Target, an IPExxxVDY family protein from Flavobacteriia: MTKVLSLGFEFEHDYTLIAINSTLEDYRLAYLLNREFNIRLNCQPEGLSFKDKNCTFTFFDYECSSSFSSWSLLANKLIYTSVSINANDLFKEESKINYLINEKKEIDYFLKINGETEFDEFQLIKKIKSIKGVITSFNVIPQTLKSKDYLIF

Starting binder, a nanobody: EVQLVESGGGLVQPGGSLRLSCAASGFTFSDYYMSWVRQAPGKGLEWIGTIRRAGLAIYNPSLKSLVTISRDNSKNTLYLQMNSLRAEDTATYYCAAQKGVYPVPYIDAMDYWGQGTTVTVSS

The site combined target strand residues, including Phe50, Glu63 and Phe68, with a helical stretch at Lys51 and loops near both termini, around Phe11 and Phe153. The binder's CDR2 met the Glu63 and Phe68 region, while CDR3 formed backbone hydrogen bonds with target Ser49 and Ile152. Numbering is sequential along each chain. All structures and binding effects were computed, not measured.

The first variant, L56F, altered a CDR2 leucine resting against target Phe68 and Ser70. No net effect on binding was predicted. The phenylalanine kept Phe68 and exchanged Ser70 for Asn114, apparently an even trade. The starting binder remained the working design, which only a predicted improvement would replace.

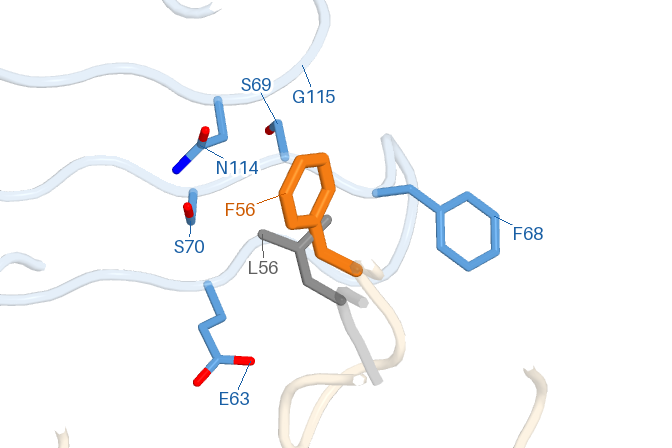
L56F near target Phe68, Ser70 and Asn114, with the old side chain gray, the new one orange and target residues blue. Each close-up shows one of several predicted models, with close polar atoms joined by dashes; only those that persist from model to model count as bonds in the text.

R52N and V101T replaced a CDR2 arginine salt-bridged to target Asp61 and a CDR3 valine lying against target Leu48, Phe59 and Phe153. In silico, affinity was on par with the working design's. Thr101 retained those hydrophobic neighbours but lost the backbone bond to target Ser49. Binder Arg53 took over the salt bridge and binder Tyr33 bonded to target Glu63, perhaps compensating.

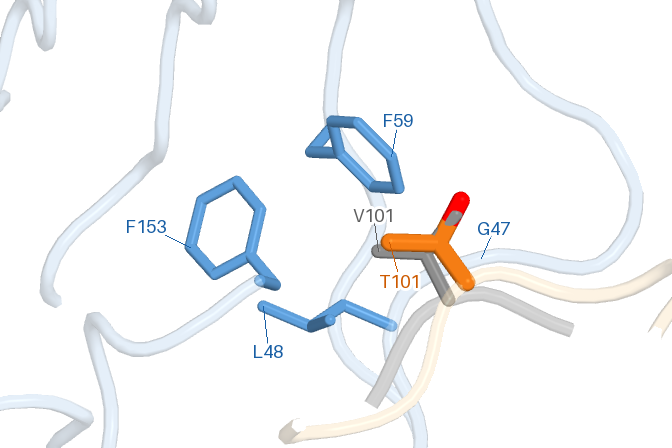
V101T beside target Leu48, Phe59 and Phe153.

L56D and Y106H changed the leucine beside target Phe68 and a CDR3 tyrosine with no consistent partner. Binding was expected to be weaker. The variant could not be placed reliably, so contacts offered no explanation. A negative charge beside an aromatic ring may have been costly, but neither mutation was tested alone.

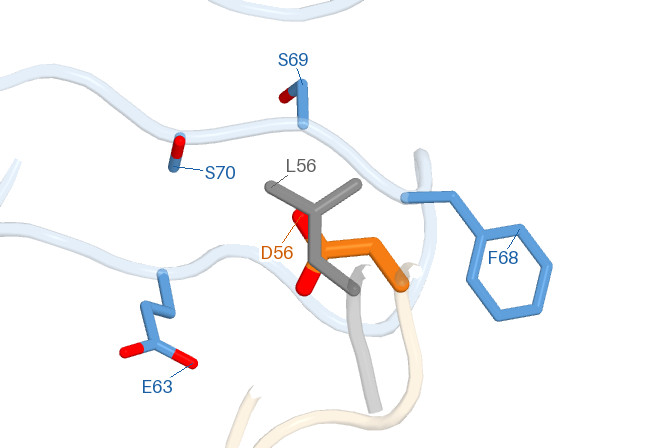
L56D with target Glu63, Phe68 and Ser70.

V104L enlarged a CDR3 valine that touched target Ile152 and bonded to its backbone. As modelled, this variant bound no differently from the working design. The backbone bond survived, which may have mattered more than the lost side-chain contact, and binder Pro105 reached target Leu5.

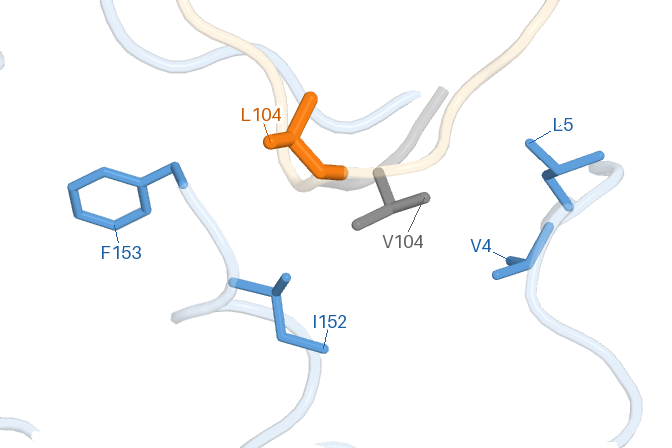
V104L near target Leu5, Ile152 and Phe153.

P103Y replaced a CDR3 proline seated against target Phe50 and Tyr150. The binder was predicted to hold the target about as well as before. Tyrosine additionally reached target Val4, Asp149 and Ile152, suggesting that broader contact was not sufficient here.

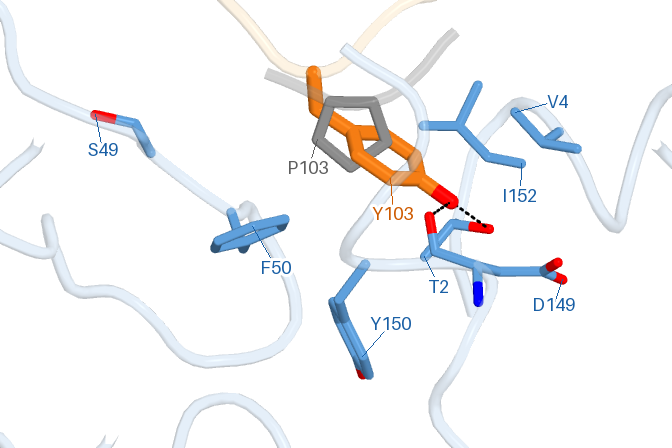
P103Y among target Phe50, Asp149, Tyr150 and Ile152.

Y33R and I58R replaced a CDR1 tyrosine that grazed target Phe59, Asp61 and Glu63 and a CDR2 isoleucine lying on target Phe153. The computed result was no net change in binding. Arg58 added contact with target Ile152 and a hydrogen bond to the Phe153 backbone, whereas Arg33 only brushed Phe153. Neither formed a salt bridge, so the cost of desolvating the charges may have offset any gain.

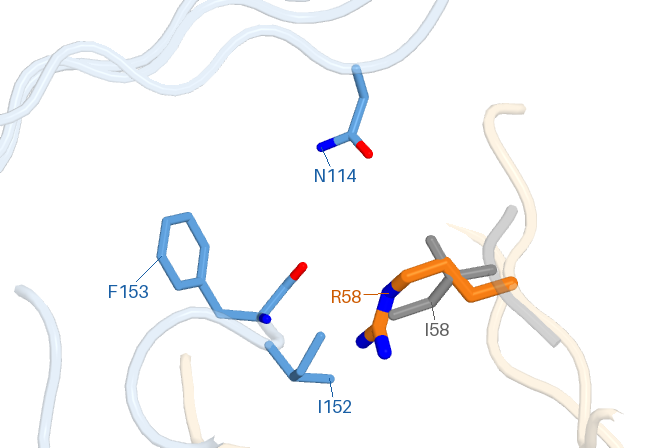
I58R beside target Asn114, Ile152 and Phe153.

P105Y and I107L changed two CDR3 residues that lacked stable target contacts. In silico, affinity improved, and this variant became the working design. Tyr105 lay against target Phe11, Asp149 and Ile152 and hydrogen-bonded to the Asp149 backbone, while Leu107 remained unengaged. A ring with a polar tip plausibly suited this mixed surface, although the two mutations were not separated.

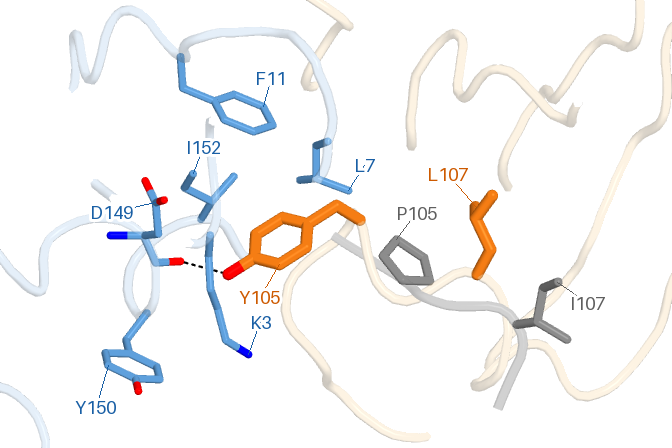
P105Y and I107L with target Phe11, Asp149 and Ile152.

R52Q replaced the CDR2 arginine, which now formed salt bridges with target Asp61 and Glu63 and a hydrogen bond with Ser70. Binding was expected to be stronger, and the mutation was carried forward. Glutamine gave up the salt bridges but kept the Ser70 bond and contact with Glu63. Binder Tyr33 gained a bond to Glu63, and binder Tyr106 met target Phe50. A smaller, neutral side chain may have let its neighbours settle better, although asparagine had brought no net gain when paired with V101T.

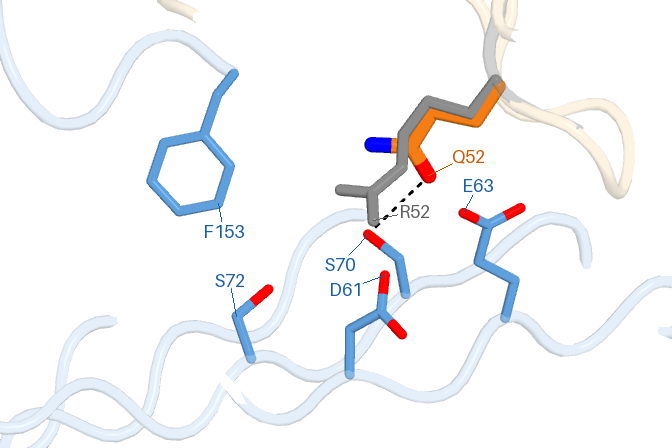
R52Q near target Asp61, Glu63 and Ser70.

Q52R and A54G restored the arginine in place of the glutamine bonded to target Ser70 and removed a CDR2 methyl group resting on target Glu63 and Ser65. This variant was predicted to be a weaker binder than the working design. The salt bridges returned, but the bonds from binder position 52 to Ser70 and from binder Tyr33 to Glu63 disappeared. Gly54 kept only its backbone bond to Glu63. The result agreed with the earlier preference for glutamine, and the missing methyl may have added to the loss.

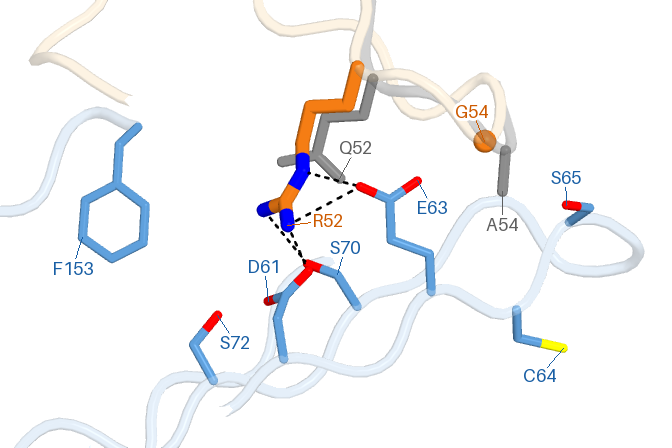
Q52R and A54G with target Asp61, Glu63, Ser65 and Ser70.

L56Q put an amide in place of the leucine, which now touched target Phe68 and Asn114. The binder was predicted to hold the target less well. Glutamine reached the same two residues, so the difference probably lay in chemistry, with a polar group making a poorer partner for the Phe68 ring.

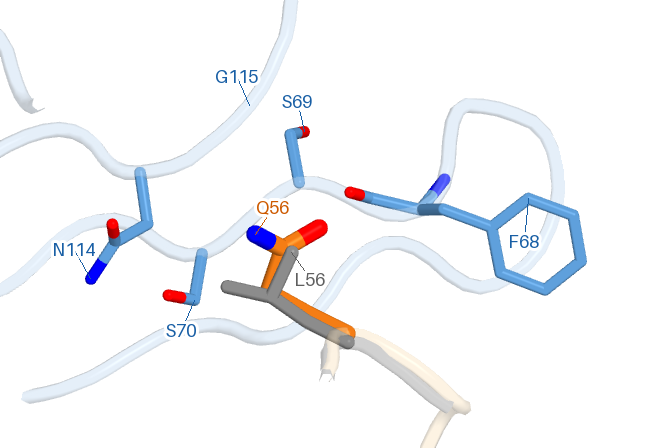
L56Q beside target Phe68 and Asn114.

A54V and L56I changed the alanine against target Glu63 and Ser65 and the leucine against target Phe68 and Asn114. The predicted consequence was impaired binding. Val54 preserved the alanine's contacts, while Ile56 kept Phe68 but shifted from Asn114 to target Ser69 and Ser70. Both new side chains branch close to the backbone and may have fitted this loop poorly, but their effects were not separated.

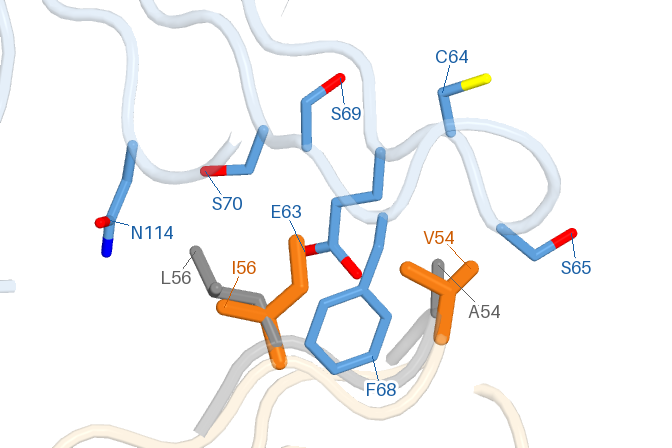
A54V and L56I near target Glu63, Ser65, Phe68 and Ser70.

Q52N and G55W shortened the glutamine bonded to target Ser70 and enlarged a CDR2 glycine that only skimmed target Phe68. Computed affinity stayed level with the working design's. Asn52 kept the bond, and Trp55 spread over target Phe68, Ser69, Ser70, Asn114 and Gly115. However, binder Ala54 lost its backbone bond to target Glu63 and binder Leu56 lost Phe68, suggesting that the tryptophan gained its surface at its neighbours' expense.

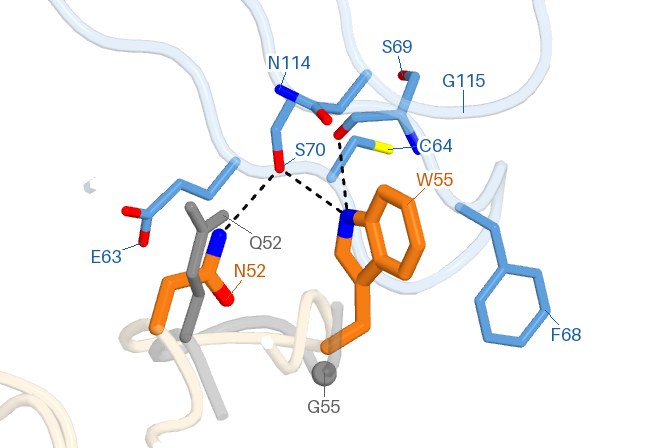
G55W and Q52N among target Glu63, Phe68, Ser69, Ser70 and Asn114.

L56F and Q98R altered the leucine against target Phe68 and Asn114 and a CDR3 glutamine with no regular partner. Stronger binding was expected, and this variant became the working design. Phe56 kept both contacts and extended to target Gly115, while Arg98 made only marginal contact with target Phe153. Binder Asp108 also gained a backbone bond to target Lys51. Because L56F alone had been neutral in the starting binder, the gain may have depended on Arg98 or on the mutations adopted since.

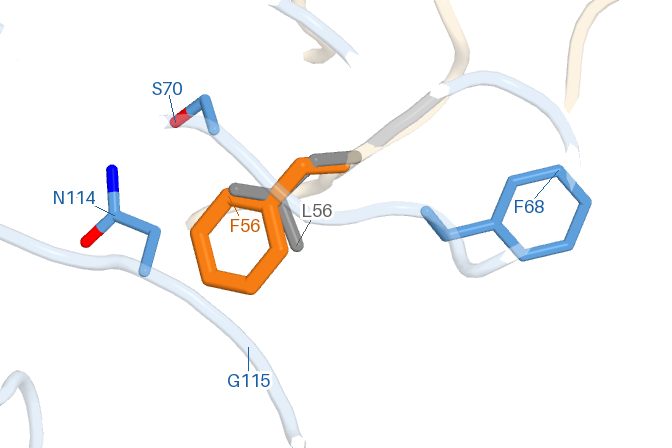
L56F with target Phe68, Asn114 and Gly115.

F56L and Y105S removed two rings, one against target Phe68, Asn114 and Gly115 and the other against target Thr2, Val4, Phe11 and Asp149. As modelled, the variant was a weaker binder. Leu56 no longer reached Gly115, and Ser105 touched only target Leu7, without the bond to the Asp149 backbone. Serine was probably too short to stand in for tyrosine, although either mutation could have contributed.

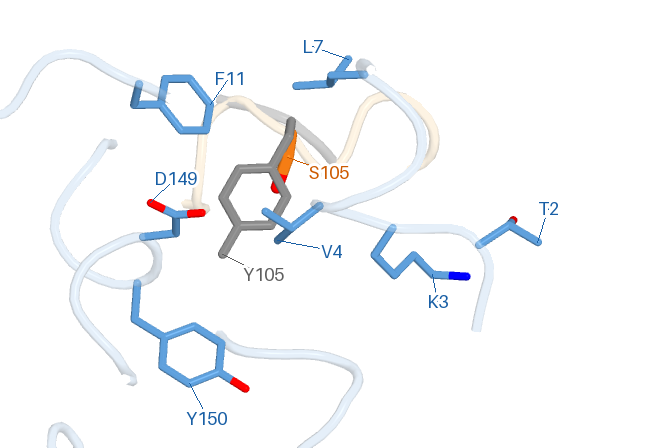
Y105S near target Val4, Leu7, Phe11 and Asp149.

F56L and Y106R replaced the same phenylalanine and a tyrosine that now lay against target Phe50 and Lys51 and bonded to Asp52. The binder was predicted to grip the target less tightly. Leu56 again lost target Gly115, Arg106 scarcely reached Lys51 and Asp52, and binder Asp108 lost its salt bridge to Lys51. A positive charge beside that lysine may have been unfavorable, though its effect could not be separated from that of F56L.

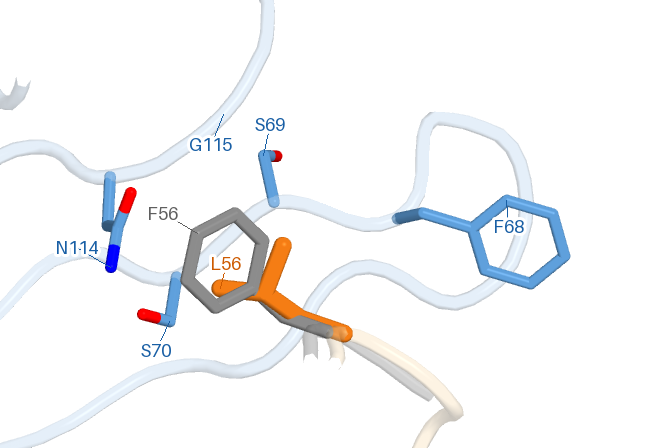
F56L beside target Phe68, Ser69, Asn114 and Gly115.

The best design carried R52Q, L56F, Q98R, P105Y and I107L. It was predicted to bind far better than the starting binder, and its interface was modelled with confidence.

Final binder: EVQLVESGGGLVQPGGSLRLSCAASGFTFSDYYMSWVRQAPGKGLEWIGTIQRAGFAIYNPSLKSLVTISRDNSKNTLYLQMNSLRAEDTATYYCAARKGVYPVYYLDAMDYWGQGTTVTVSS

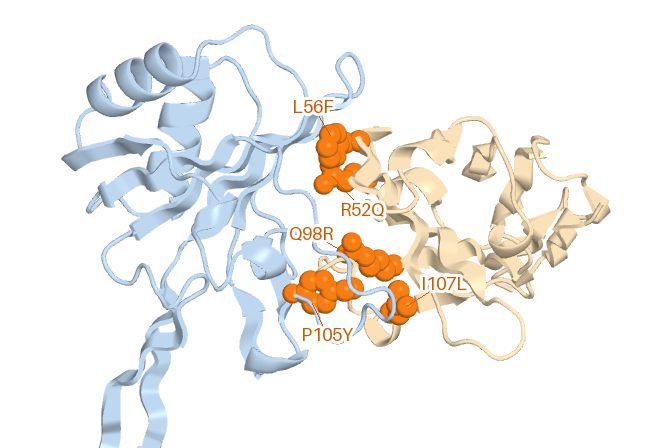
The final complex, with the target pale blue, the binder pale orange and side chains that differ from the start as orange spheres.

Overall, the predictions favored a CDR3 held by backbone bonds from Val101 and Val104 to target Ser49 and Ile152, with nonpolar side chains covering the nearby target phenylalanines. The preferred loop also had a tyrosine at 105 spanning target Phe11 and Asp149, another at 106 against target Phe50 and Lys51, and an aspartate at 108 paired with that lysine. In CDR2 they favored glutamine over arginine at 52, alanine at 54, and phenylalanine or leucine at 56 against target Phe68, leaving binder Arg53 to pair with target Asp61 and Glu63. Binder framework residues Trp47, Pro61 and Lys64 met the target's N-terminal loop but were never varied.

The predictions argued most directly against a polar side chain at binder position 56 and arginine at 52. Paired mutations also cautioned against glycine or valine at 54, isoleucine at 56, and loss of the tyrosines at 105 and 106. Added bulk at 55, 103 or 104 brought no predicted gain.